Side-chain swaps in a nanobody against a bacterial DUF861 protein

A phenylalanine stands out on one strand of the target, a bacterial DUF861 domain-containing protein. It offers a flat, oily ring in a site otherwise rich in charged and polar side chains, and the starting nanobody meets it with tyrosines from CDR2, one of its binding loops. The structures here are computed, and every effect on binding is a prediction drawn from them, with nothing measured.

Target sequence: MTNLLPHPAPCTATIDAFRPKATSITGNDQTEASVSLWEDADDSASTGIWECTPGRFTTFRENSTETCFILAGRVTLHSDNGEKHTFAAGDMFTLPMGWRGSWEVHETVRKVYFIAKGNSAA

Starting nanobody: EVKLVESGGGLVQPGGSLRLSCAASGFTFTNFQMGWYRQTPGKQRDLVADIYSGDYANYGDSVKGRFTISRDNTKNTVYLQMNSLKPEDTAVYYCAALDVDLPVLEYWGQGTQVTVSS

In silico complex, binder last:
Amino acid sequence: MTNLLPHPAPCTATIDAFRPKATSITGNDQTEASVSLWEDADDSASTGIWECTPGRFTTFRENSTETCFILAGRVTLHSDNGEKHTFAAGDMFTLPMGWRGSWEVHETVRKVYFIAKGNSAA
Amino acid sequence: EVKLVESGGGLVQPGGSLRLSCAASGFTFTNFQMGWYRQTPGKQRDLVADIYSGDYANYGDSVKGRFTISRDNTKNTVYLQMNSLKPEDTAVYYCAALDVDLPVLEYWGQGTQVTVSS
């Protein structure tokens, strides 16, 4: 039997254990933390809550697509192709598999994320 | 058991070169972004360079043009070629593996000392 998994009040859920953002290019004062809310049994999909303090870090969605819903803060995503877009609370966006770029966090950002791995067919 | 074992550190004069190696085991190497980080006493670890499972790499500003990260996926090994070394490059260098899909999942080596001194 498969149960529904509720995730109440994501805007105010406690996140602690902040640690340096390893991919930060602005130095080690940018920190992040997350709470995993669900992962499927074969690790092909997950959802959670994440926070990151101001700074800039790089990301490459090499094998996965990520959809983000911004709950708080303000961030500009810089695509390697030169496009940029700024998001704040209430905004949502998808980083498709293959996307390369950086996140420029202006005000500590909190998001709900959903990550789905691409086809890992044999 | 995940293991990351750094080697290749040592004492070198300014302007010299070193090549660091990190042998990895206990995980699927191509699922992880690999990186080199460095730490001096009293400071947090700083990104030196990282590289995804293909060949997409990023560098810290202070090492661009001098350091080159590479990986050999058939040997489960990541390398850091360090050229034109300066005294400020003196640090403990750590190998790290970051899961490309799971936030904050990371493994660290025990580090290797690099000392640049005349």

Residues are numbered sequentially along each chain, with no antibody numbering scheme. The phenylalanine is target F60, and CDR2 also reaches nearby target E62. The binder's CDR3 loop stretches from target R19 and E32 to Y113 and K117, while its framework touches target A22 and N28. Each mutant is made from the best design so far and compared with it.

The first mutant carries P103→L in CDR3 and comes out about level with the start. The proline rests against target Y113, whereas the leucine only grazes target E32. That particular contact between rings seems dispensable in this setting, though nothing is gained, so P103 stays.

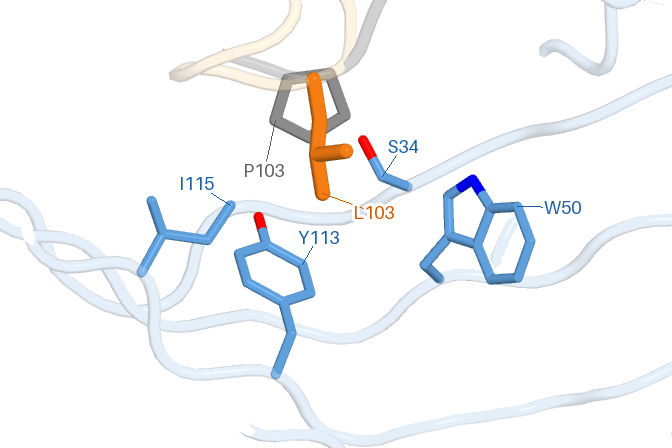
P103→L, with the old side chain in gray, the new one in orange, and target S34, W50, Y113 and I115 in blue. These views use one predicted model apiece and draw its polar contacts as dashes; the text goes by what most predictions agree on, which may be fewer bonds.

In CDR2, Y56→L is predicted to bind worse. The tyrosine lies against target F60 and R100 and hydrogen bonds to target D80, while the leucine has no well-defined placement in the model. Leucine is hydrophobic too, but it probably cannot stand in for a flat ring with a polar tip. The tyrosine is kept.

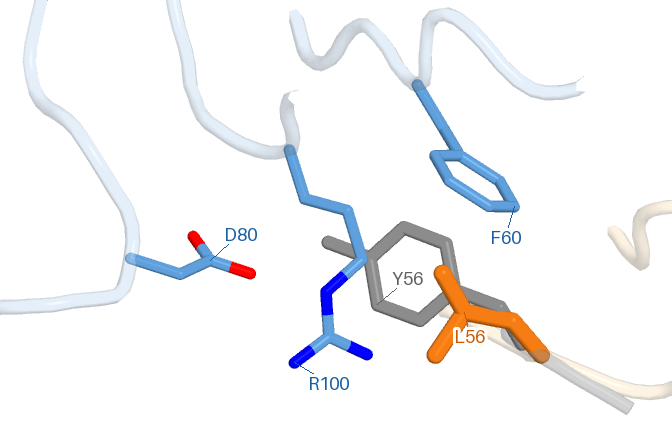
Y56→L beside target F60, D80 and R100.

The CDR3 swap L102→R comes out ahead in the prediction. Leucine only brushes target E39, D43 and S46, an acidic, polar patch with little to offer a hydrocarbon. Arginine forms salt bridges with E39 and D43, the likely source of the gain. Its neighbors settle in too: binder D101 now touches target I115, and the backbone of binder P103 hydrogen bonds to target S34. This becomes the best design so far.

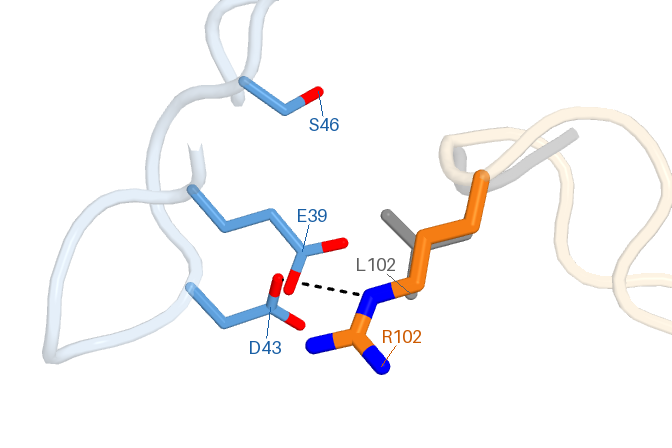
L102→R with target E39, D43 and S46.

At the same position, R102→S is predicted to destabilize the complex. Serine makes no lasting contact, so the salt bridges to target E39 and D43 vanish. Binder D101 also loses target I115, and binder P103 loses target S34 and Y113. Taken with the leucine, this suggests that the patch calls for reach and positive charge, and that polarity alone is too little. R102 remains.

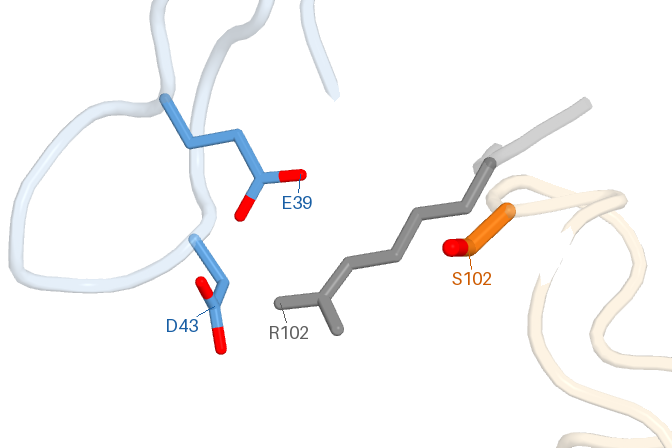
R102→S with target E39 and D43.

With N58→H in CDR2, the prediction is essentially unchanged. Asparagine and histidine both sit against target T58, and the larger ring finds no further partner. The design keeps N58.

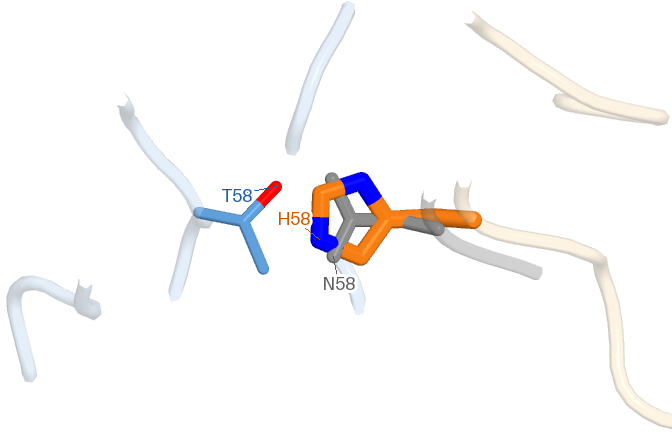
N58→H next to target T58.

G54→L, also in CDR2, comes out behind in the prediction. The glycine backbone hydrogen bonds to target E62, but the leucine holds on to nothing. Binder S53 loses its hydrogen bonds to E62 as well, and binder Y52 loses its bond to the backbone of target F60. New contacts from binder V100 to target F60, and from binder D101 to target N63 and S64, do not make up the difference. Glycine can adopt backbone angles that other residues find costly, so leucine may distort the turn. G54 stays.

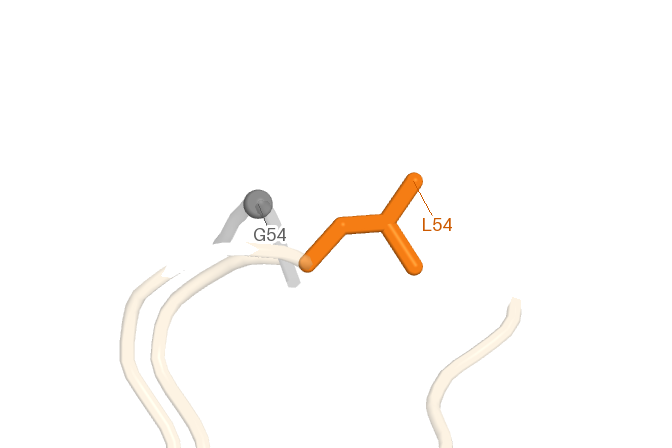
G54→L, with the old binder laid onto the new pose.

One residue along, D55→G is predicted to bind better. Neither the aspartate nor the glycine keeps in touch with the target, so local contacts do not explain the result. The visible gain is over in CDR3, where the backbone of binder V104 hydrogen bonds to target R19. Glycine might ease the CDR2 turn, or shedding a negative charge might help, but both are guesses. G55 is carried forward alongside R102.

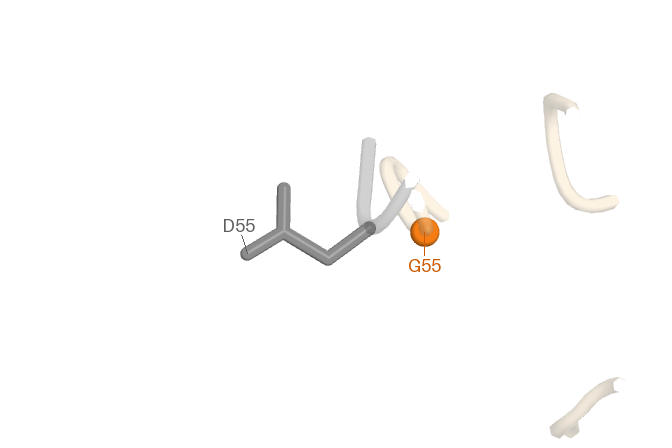
A close-up of D55→G in the binder.

The mutant with P103→E in CDR3 is predicted to bind worse. By now the proline lies against target W50 and Y113, with its backbone bonded to target S34. Glutamate keeps only the W50 contact and brings a negative charge close to target E32, while binder V104 loses its backbone bond to target R19. Since leucine was tolerated here in an earlier background, charge repulsion is a likelier cause than the loss of proline itself. P103 is retained.

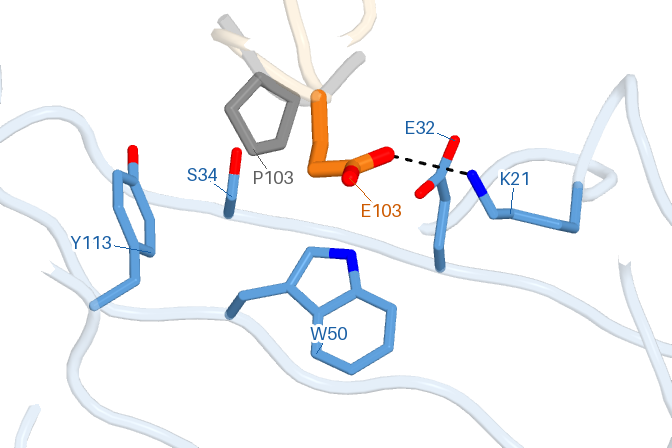
P103→E among target K21, E32, S34, W50 and Y113.

Back in CDR2, Y56→R comes out behind in the prediction. Arginine lies against target F60 and R100 just as tyrosine does, but it sets its positive charge beside that of R100, which probably accounts for the penalty. With leucine also trailing, an uncharged aromatic looks the best fit of those tried, and Y56 stays.

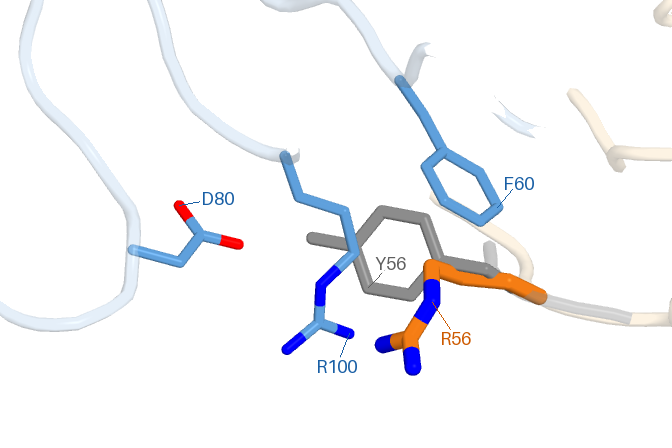
Y56→R beside target F60, D80 and R100.

D101→Y in CDR3 leaves predicted binding about where it was. Aspartate has a salt bridge to target R61 and a hydrogen bond to target S64, and it touches target I115 and K117. Tyrosine gives up those bonds, but it rests on S64, I115 and K117, hydrogen bonds to the backbone of target N63, and uses its own backbone to bond to target S46. Elsewhere, binder S53, P103 and V104 gain contacts, while the V104 backbone lets go of target R19. The gains and losses appear to cancel, and D101 is kept.

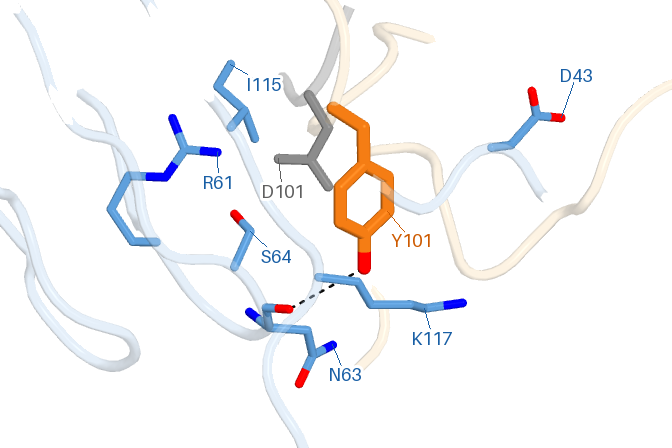
D101→Y among target D43, R61, N63, S64, I115 and K117.

Nearby in CDR3, D99→H is predicted to stabilize the complex. The aspartate has no consistent partner on the target, whereas histidine hydrogen bonds to target D43. Trading an acid for a hydrogen bond donor plausibly suits this acidic patch. Target K117 also gains a hydrogen bond from binder N31 in CDR1, and its contact with binder D101 becomes a salt bridge. The mutant comes out ahead despite losing the hydrogen bonds from binder Y37 to target A22 and from binder V104 to target R19. H99 joins G55 and R102 in the best design so far.

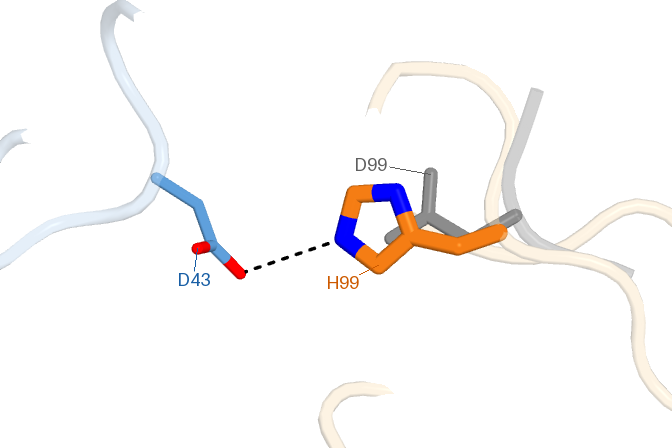
D99→H next to target D43.

Changing that residue again, H99→N, puts the mutant behind in the prediction. Asparagine fails to hold target D43, and the salt bridge from binder D101 to target K117 reverts to a simple contact. Asparagine is neutral and can donate hydrogen bonds, so histidine's advantage probably involves its reach or ring geometry as well. The histidine stays.

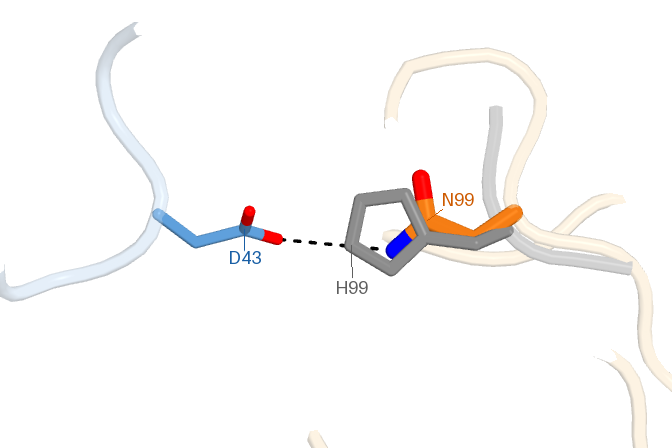
H99→N next to target D43.

V104→L in CDR3 makes no real difference to the prediction. Both side chains lie across target R19, E32, A33 and S34. The leucine mutant restores the backbone hydrogen bond to R19, but that bond has come and gone without reliably tracking the outcome. The surface seems to accept either hydrophobic residue, and V104 is kept.

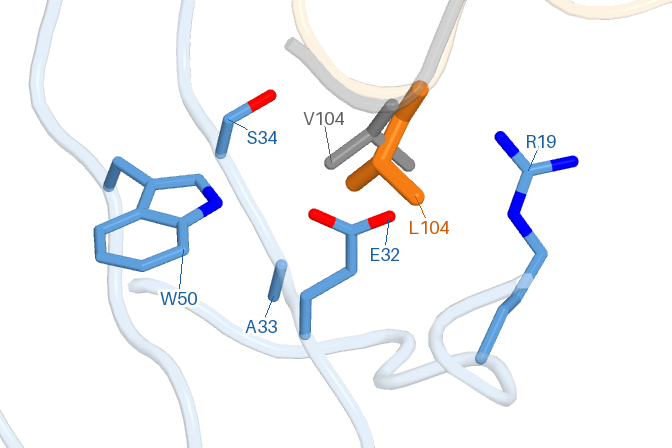
V104→L with target R19, E32, A33, S34 and W50.

The CDR2 swap Y52→N is predicted to bind far worse. Asparagine still touches target F60 and E62, but the tyrosine's hydrogen bond to the F60 backbone is gone. The losses extend to CDR3, where the backbones of binder V100 and D101 release target R61 and S46, respectively, and D101 loses its salt bridge to target K117. The long, rigid tyrosine may help seat both loops in a way the shorter amide cannot. Y52 remains.

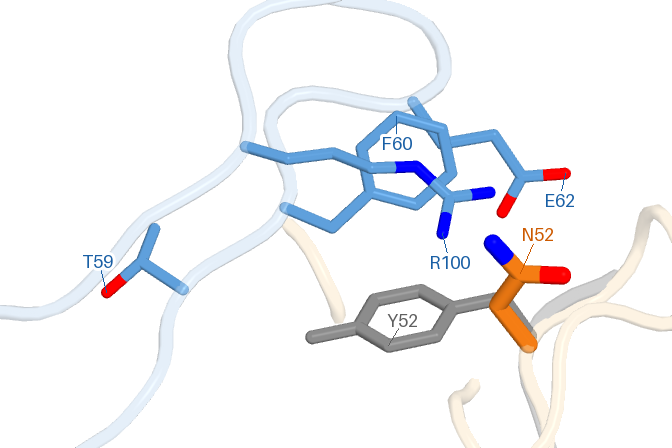
Y52→N with target T59, F60, E62 and R100.

Next door, S53→I finishes roughly even in the prediction. Serine hydrogen bonds to target E62 through both backbone and side chain. Isoleucine keeps the backbone bond and leans its side chain against E62. Binder Y37 regains its bond to the backbone of target A22, while binder D101 loses its salt bridge to target K117. With no net benefit, the swap is dropped.

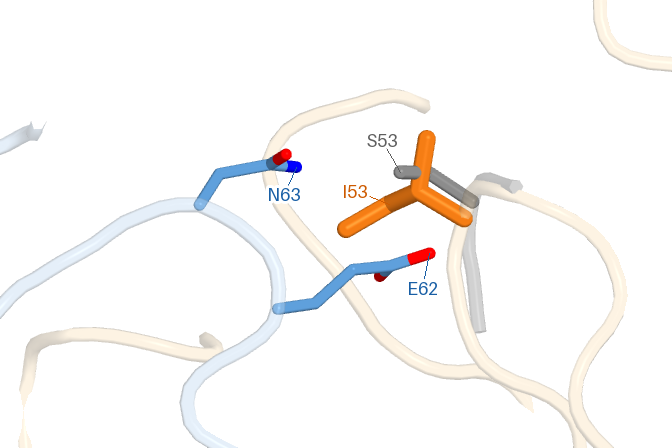
S53→I beside target E62 and N63.

For S53→T, predicted binding is again about the same. Threonine keeps the backbone bond to target E62 but does not reproduce serine's side-chain bond. All three residues tried here share the backbone contact, which suggests that the hydroxyl is optional. S53 stays.

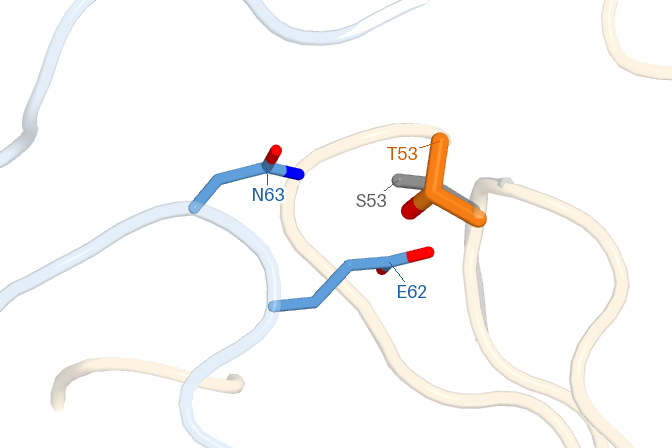
S53→T beside target E62 and N63.

The best design overall is D55→G/D99→H/L102→R. It is predicted to bind far better than the starting nanobody, and its interface is modeled with confidence.

Final sequence: EVKLVESGGGLVQPGGSLRLSCAASGFTFTNFQMGWYRQTPGKQRDLVADIYSGGYANYGDSVKGRFTISRDNTKNTVYLQMNSLKPEDTAVYYCAALHVDRPVLEYWGQGTQVTVSS

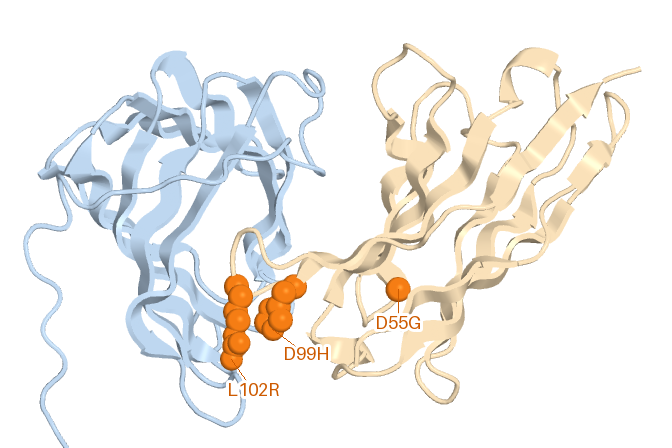
The whole final complex, with the target in pale blue, the binder in pale orange, and the side chains that differ from the start as orange spheres.

The predictions favor a binder that meets the region around target F60 with aromatic rings. Tyrosine at binder position 52, bonded to the F60 backbone, is the costliest residue to lose among the swaps tried, and tyrosine at 56 suits the surface formed by target F60 and R100. Between them, CDR2 holds target E62 largely through its backbone, with glycine favored at 54 and 55 and some freedom at 53.

In CDR3, the predictions favor partners for the acidic patch at target E39 and D43: a long, positive arginine at binder position 102 and a hydrogen bonding histidine at 99. Nonpolar side chains serve at 103 and 104, while 101 accepts aspartate or tyrosine. The things to avoid are a bulky residue at 54, loss of the ring at 52 or 56, short side chains that miss the acidic patch, and like charges placed together, such as an acid at binder 103 near target E32 or a base at binder 56 near target R100.